A phenylalanine on a loop of the target, a META domain-containing protein from a Flavobacteriales bacterium, offers an aromatic ring amid short strands bearing both acidic and basic side chains. The binder is a nanobody, numbered sequentially along its chain rather than by an antibody scheme.

Target sequence: MRLFLFVIIIILLSCKKNDESLYNEWNLISYIKGPGEVITNSGFRIKINFYQNENFTVKMNTNMCQGNFSAGVREFNVINLSCDTFCCDSNLSVEAINLIKDSVETYNINGKTLKLYGGNFTKLEFTIAEL

Starting nanobody: QVQLVESGGGLVQAGGTLKLSCAASGSISSIDIMAWYRQAPGKQRELVASIFWNDYTNYADSVKGRFTISKDNAENTLYLRMNSLKPEDTAVYYCKALIKIDYKDKLYWGQGTQVTVSS

A model of the two together, with the target as the first chain:
Amino acid sequence: MRLFLFVIIIILLSCKKNDESLYNEWNLISYIKGPGEVITNSGFRIKINFYQNENFTVKMNTNMCQGNFSAGVREFNVINLSCDTFCCDSNLSVEAINLIKDSVETYNINGKTLKLYGGNFTKLEFTIAEL
Amino acid sequence: QVQLVESGGGLVQAGGTLKLSCAASGSISSIDIMAWYRQAPGKQRELVASIFWNDYTNYADSVKGRFTISKDNAENTLYLRMNSLKPEDTAVYYCKALIKIDYKDKLYWGQGTQVTVSS
């Protein structure tokens, strides 16, 4: 009976969700476009799922992408990304994907928010997708 | 009501050192990114170095190894230490910051400080 209680305690601690994990599904809510324009609520959809095997997927309105990424304590970068080429996702969606692929170098997670950053004032902000 | 003010520019001989400062003032919730840009006469403004809230840094290839970006979070101040200065580093240096105010991101520029490197 006492050993069973220790196992239950360990299992309960292991079941705690960590919203501060990169390995979640994320919805894009904003990004910086060009010198100083913030793009929000455009009606386009970008949903990213990061997996522990360092694969990730991107769902857009029309196309899907699949690729690999690398992430450390502060470092983040896309290693490769392959997307469908069906017509047509919005220019804003394509722009956001290209920023993620080519410009992002670091990340931050705070609660249910993921931010991706790059050196030339690149920023994309995501919220965790509801389960 | 946020203001960025650069200082520390001036005239220096080639091979010399300068330290630029950029003080951010006003009602600031957080600063996500700060950077130094420069614009030489007849050229477009270019990124020199950037630093993020988590102290990740990025440098233009032309300054890597010679310049060091840093910040003081308590003073909301950005620094650029410039070593081994060359005449081609002559430019107006601008501070740029991405600052969150009232749940919104806004971009701010300073007015610039002149750096002149004599041969």

That phenylalanine is target F121, and the starting nanobody surrounds it with I33, A35, Y37, K96, L98 and L107. Each candidate below is made from, and compared with, the parent sequence, meaning the best design so far. All structures and binding outcomes here are computer predictions, with nothing measured in a laboratory.

## Candidate 1: Y56R+A97I

Problem: What happens with Y56R in CDR2 and A97I in CDR3?

Solution: Predicted binding is about the same, and the parent sequence stays. Binder Y56 lies against target E105 and T106; arginine keeps the T106 contact and forms salt bridges with target E75 and E105. However, binder N54 loses its hydrogen bonds to target R74 and T106, which may cancel the gain. Binder position 97 only grazes target F121 with either side chain.

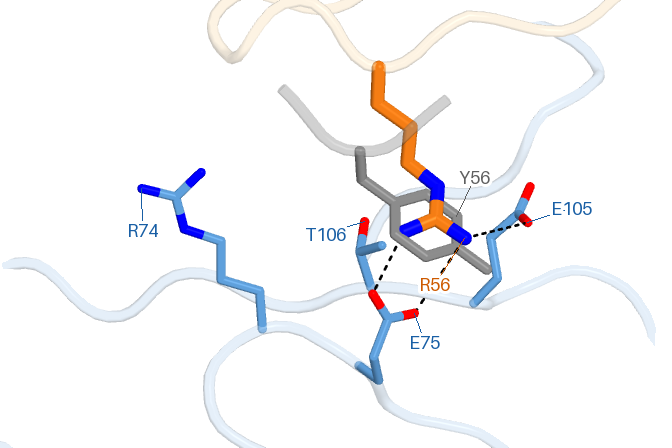
Y56R near target R74, E75, E105 and T106, with the old side chain gray, the new one orange and target residues blue. These views use one predicted model apiece and draw its polar contacts as dashes; a bond that most other predictions lack is treated as absent in the text.

## Candidate 2: S29D

Problem: How does S29D, an added negative charge in CDR1, fare?

Solution: Computed binding goes up, and this becomes the parent sequence. Neither serine nor aspartate holds a steady contact with the target, and binder L47 loses its touch on target N120. The contacts do not explain the gain.

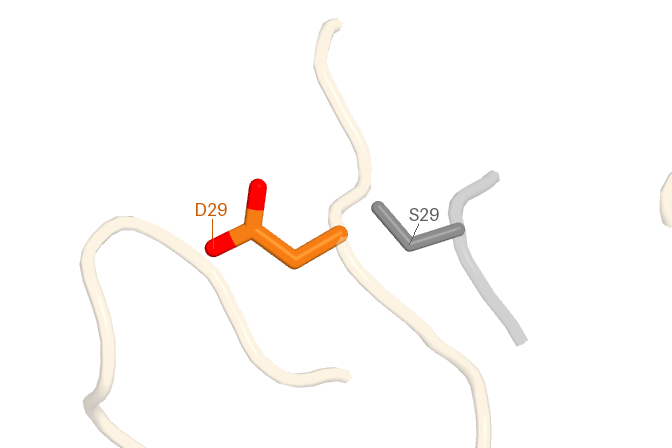
S29D, with no target residue close enough to draw.

## Candidate 3: K96M

Problem: What does K96M do at the base of CDR3?

Solution: Predicted binding is far weaker, so the swap is dropped. Binder K96 rests against target F121, whereas the methionine variant has no reliable docked structure. Methionine is similarly long but uncharged, so the lysine's charge may matter, perhaps through attraction to the aromatic ring.

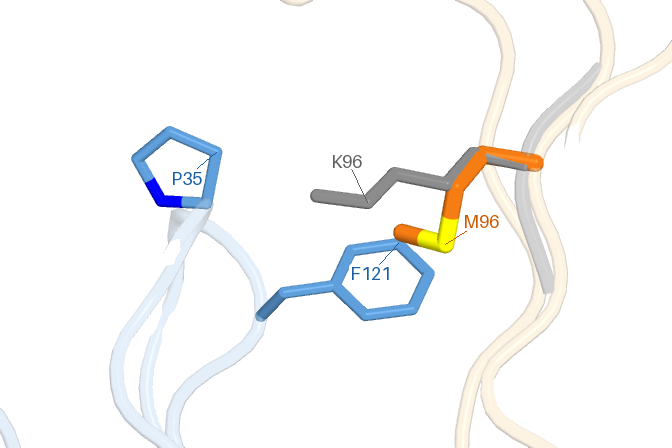
K96M laid onto the parent's pose, beside target P35 and F121.

## Candidate 4: S30V+L107F

Problem: What follows from S30V in CDR1 together with L107F in CDR3?

Solution: The candidate is predicted to bind more tightly, and both swaps are carried forward. Binder L107 touches target G36 and F121; phenylalanine keeps these and also reaches target I32. Binder V30 brushes target K115, where serine had no steady contact, and binder D32 gains a hydrogen bond to target Y117. The broad ring plausibly covers the nonpolar patch better, though the credit cannot be divided between the swaps.

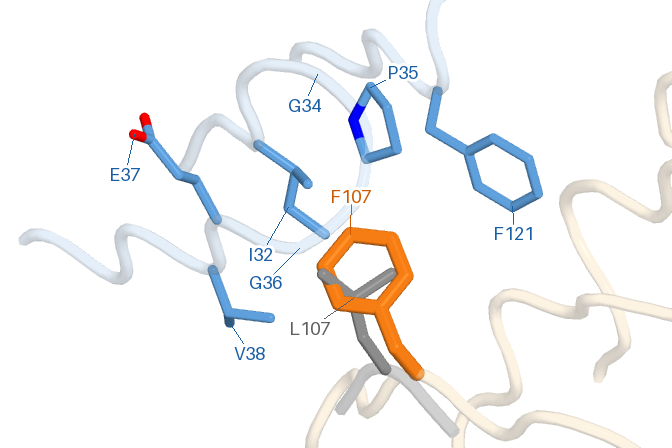
L107F among target I32, P35, G36 and F121.

## Candidate 5: S50D

Problem: Where does S50D, at the start of CDR2, take the design?

Solution: Predicted binding is stronger, and D50 joins the parent sequence. The serine just skims target G119, and the aspartate has no lasting target contact, so no direct interaction accounts for the improvement.

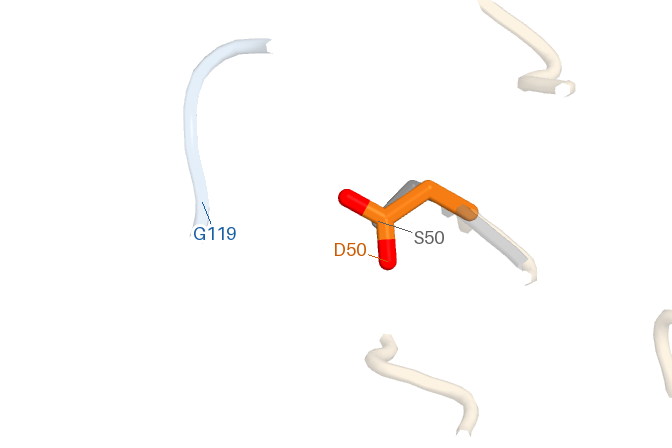
S50D near target G119.

## Candidate 6: D32L+F107Y

Problem: What is the effect of D32L in CDR1 combined with F107Y in CDR3?

Solution: Computed binding goes down sharply, and neither swap is kept. The variant cannot be placed on the target with confidence. In the parent, binder D32 forms salt bridges with target K115 and K123 and a hydrogen bond with Y117, none of which a leucine side chain can make. Tyrosine also brings a hydroxyl to the nonpolar patch under binder F107. Either change could be responsible.

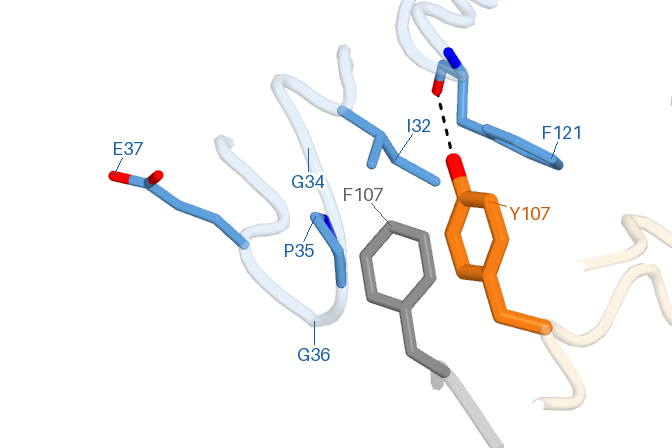
F107Y beside target I32, P35, G36 and F121.

## Candidate 7: L98H

Problem: How does CDR3 respond to L98H?

Solution: This candidate is predicted to bind far more weakly and is set aside. Binder L98 nestles among target I32, F121 and K123, but with histidine no dependable complex emerges. A flat, polar ring probably suits this largely greasy niche less well than a branched hydrocarbon.

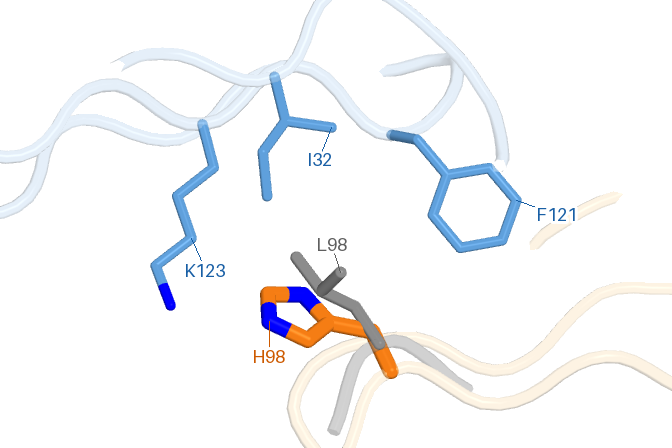
L98H among target I32, F121 and K123.

## Candidate 8: F107V

Problem: What happens when F107V puts a smaller side chain in CDR3?

Solution: Predicted binding is weaker, so phenylalanine stays. Valine gives up the contacts with target I32, G36 and F121 and touches E37 instead. Binder D50 picks up hydrogen bonds to the backbone of target N120 and F121, but these do not make up the difference. Valine seems too short to span the patch.

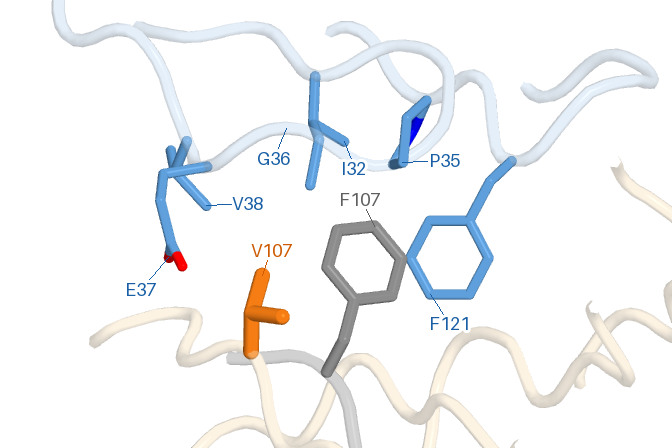
F107V near target I32, G36, E37 and F121.

## Candidate 9: V30L+I33K

Problem: What comes of two CDR1 swaps, V30L and I33K?

Solution: Computed binding drops steeply, and the parent sequence is unchanged. No trustworthy arrangement is found for the complex. Binder V30 has only a glancing contact with target K115, while binder I33 sits against target Y117 and F121. Lysine there would bring positive charge close to target K123, making it the likelier culprit, although it is not tested alone.

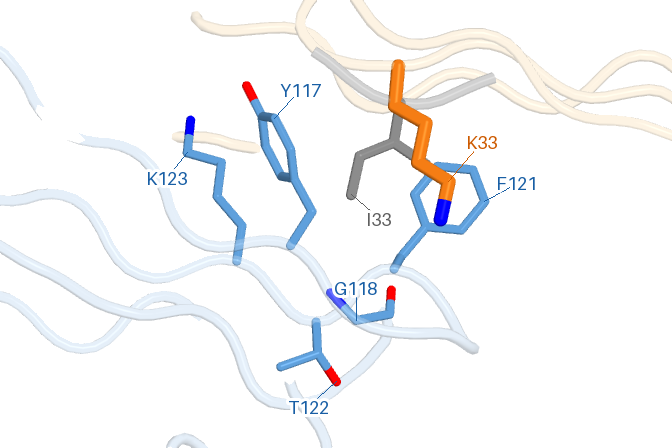
I33K beside target Y117, F121 and K123.

## Candidate 10: D32Q

Problem: How does the polar swap D32Q in CDR1 turn out?

Solution: Predicted binding is much weaker, and D32 is retained. The variant's position on the target is uncertain. Glutamine can form hydrogen bonds, but it is longer than aspartate and cannot make the salt bridges to target K115 and K123. Together with the leucine variant, this suggests that the spot wants a negative charge.

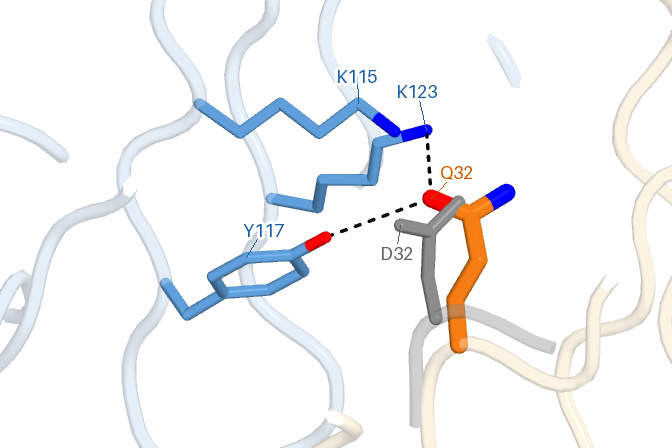
D32Q facing target K115, Y117 and K123.

## Candidate 11: Y56R

Problem: What does Y56R do by itself in the current CDR2?

Solution: The candidate is predicted to bind much more weakly and is discarded. The tyrosine's ring lies on target E105 and T106, while arginine now yields no convincing docked structure. The same swap was part of a neutral result in candidate 1, but that design included A97I and had an earlier parent. Arginine's effect apparently depends on context, and nearby acidic residues do not guarantee a gain.

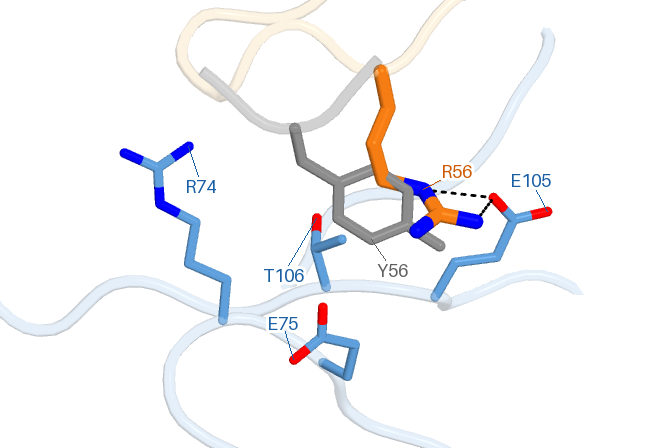
Y56R near target R74, E75, E105 and T106.

## Candidate 12: N54D

Problem: What results from N54D, which changes charge but hardly changes shape in CDR2?

Solution: Computed binding falls a long way, leaving N54 in place. In the parent, this asparagine touches target R74 and N108, hydrogen-bonds to T106 and the backbone of target Y107, and bonds to R74 through its own backbone. The aspartate variant has no reliable pose. Its side chain cannot donate a hydrogen bond, which may break this network despite the positive arginine nearby.

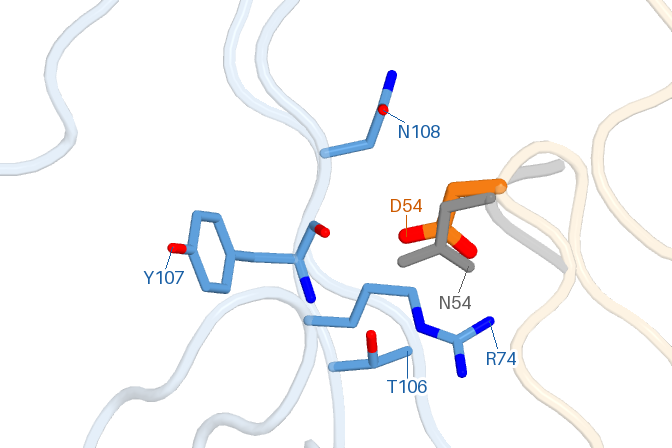
N54D laid onto the parent's pose, among target R74, T106, Y107 and N108.

## Candidate 13: F52S

Problem: How does the design fare with F52S in CDR2?

Solution: Predicted binding is far weaker, and the swap is not adopted. Binder F52 covers target T106, Y117 and G118, whereas serine reaches only Y117. Binder Y37 also loses target F121, and binder N58 loses its hydrogen bond to target E105. A new bond from binder D50 to the backbone of target N120 does not compensate. The ring appears to both fill space and steady its neighbours.

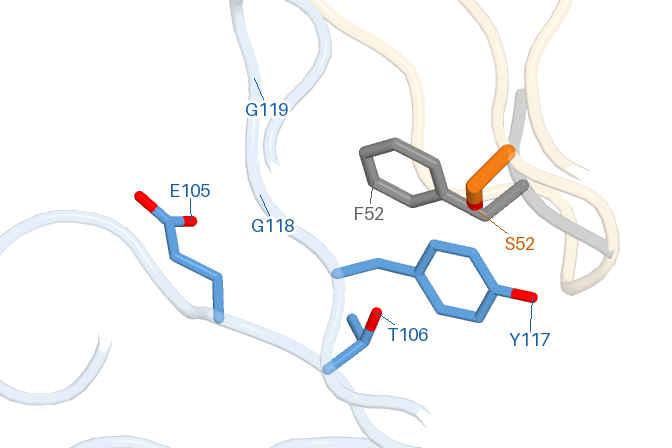
F52S over target T106, Y117 and G118.

## Candidate 14: I33V+A35I

Problem: What happens when I33V and A35I redistribute bulk in CDR1?

Solution: Computed binding goes down greatly, so both swaps are left behind. Binder I33 contacts target Y117 and F121, and binder A35 also meets F121; the variant cannot be docked with any certainty. Valine may leave a gap, isoleucine may crowd the ring, or both.

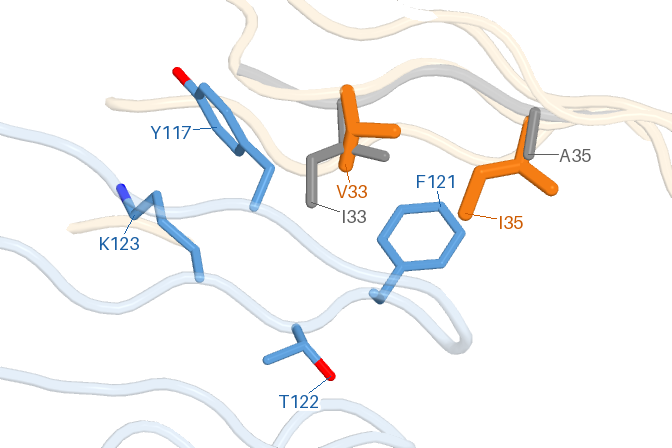
I33V+A35I laid onto the parent's pose, beside target Y117 and F121.

## Candidate 15: L98F

Problem: What does the nonpolar swap L98F bring to CDR3?

Solution: The design is predicted to bind far more weakly, and leucine remains. With phenylalanine in the niche formed by target I32, F121 and K123, no credible complex is obtained. Since both polar histidine and nonpolar phenylalanine fare badly, ring shape or size is a likelier obstacle than polarity alone.

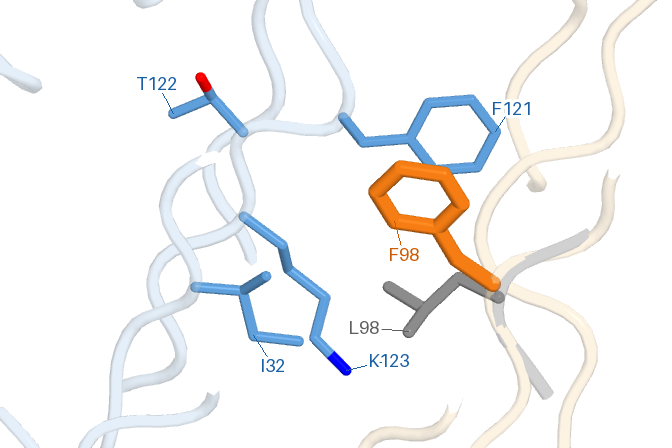
L98F laid onto the parent's pose, among target I32, F121 and K123.

## Candidate 16: N54L+L98Y

Problem: What is the outcome of N54L in CDR2 alongside L98Y in CDR3?

Solution: Predicted binding is much weaker, and the parent sequence stands. The binding pose is unresolved. Leucine cannot make the side-chain hydrogen bonds of binder N54, and tyrosine puts another ring where binder L98 meets target I32, F121 and K123. Both fit earlier patterns, but their shares cannot be separated.

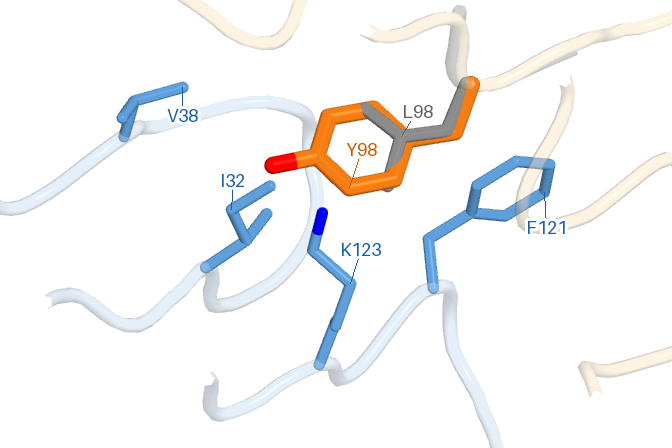
L98Y near target I32, V38, F121 and K123.

## Candidate 17: K96W+A97S

Problem: How do the adjacent CDR3 swaps K96W and A97S perform?

Solution: Computed binding goes down, and neither is carried forward. Tryptophan keeps the lysine's contact with target F121, and adds contact with P35 and a hydrogen bond to its backbone. Serine loses the alanine's faint touch on F121. Elsewhere, binder I33 comes away from F121, and binder D32 no longer lies snugly against target Y117 and K123. The bulky ring may displace CDR1, and like methionine it removes the charge, but A97S could also contribute.

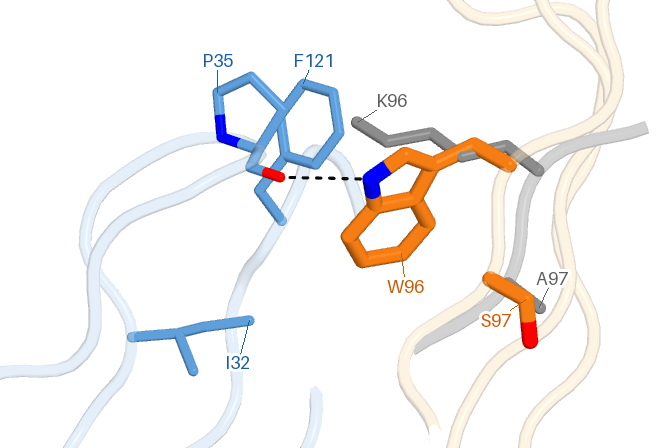
K96W+A97S near target I32, P35 and F121.

## Candidate 18: W53I+K100R

Problem: What follows from W53I in CDR2 with K100R in CDR3?

Solution: Predicted binding is stronger, and both swaps enter the parent sequence. Binder W53 touches target Y117, while the smaller isoleucine meets both Y117 and N108. Binder R100 keeps the lysine's salt bridge to target E125, though it sits near the like charge of target K115 as well as K123. A closer fit at binder position 53 is plausible, but neither swap is tested alone.

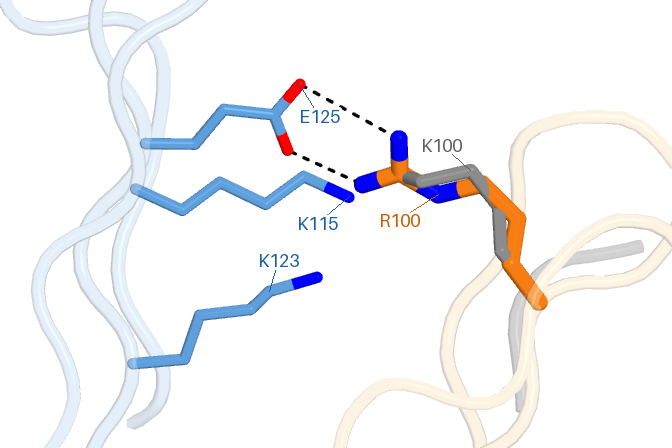
K100R near target K115, K123 and E125.

## The resulting design and what the target wants

Candidate 18 is the best design overall, carrying S29D+S30V+S50D+W53I+K100R+L107F. It is predicted to bind far more tightly than the starting nanobody, with a confidently modelled interface.

Final nanobody: QVQLVESGGGLVQAGGTLKLSCAASGSIDVIDIMAWYRQAPGKQRELVADIFINDYTNYADSVKGRFTISKDNAENTLYLRMNSLKPEDTAVYYCKALIRIDYKDKFYWGQGTQVTVSS

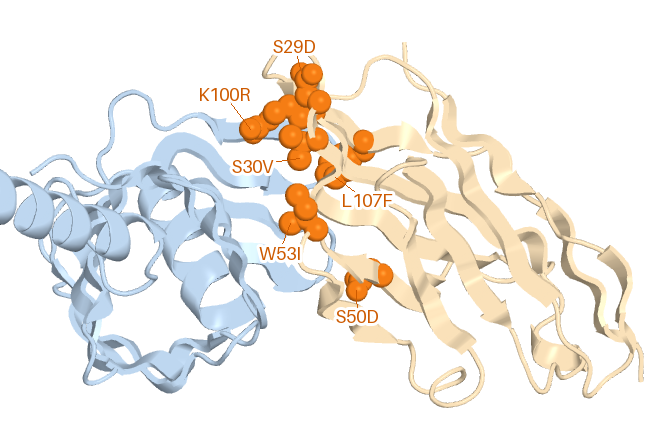
The final complex, with the target pale blue, the binder pale orange and side chains that differ from the start as orange spheres.

The predictions favor a closely fitted cradle around target F121, built from binder I33, A35, Y37, K96, L98 and F107. Within it, they prefer lysine at 96, leucine rather than a ring at 98, and a large nonpolar side chain at 107 that reaches target I32 and G36.

Beside the cradle, they favor a negative charge at binder position 32, facing target K115 and K123. In CDR2, they favor phenylalanine at 52 over target T106, Y117 and G118, asparagine at 54 for its hydrogen bonds, and tyrosine at 56. Binder I53 and R100 are supported only as a pair, and the aspartates at binder positions 29 and 50 help predicted binding without steady target contacts.

The changes to avoid, by these predictions, are neutralizing binder D32 or K96, shrinking F52 or F107, replacing N54, putting a ring at 98, and disturbing the fit of I33 and A35. A new salt bridge or hydrogen bond is no assurance of stronger computed binding when established contacts are lost along the way.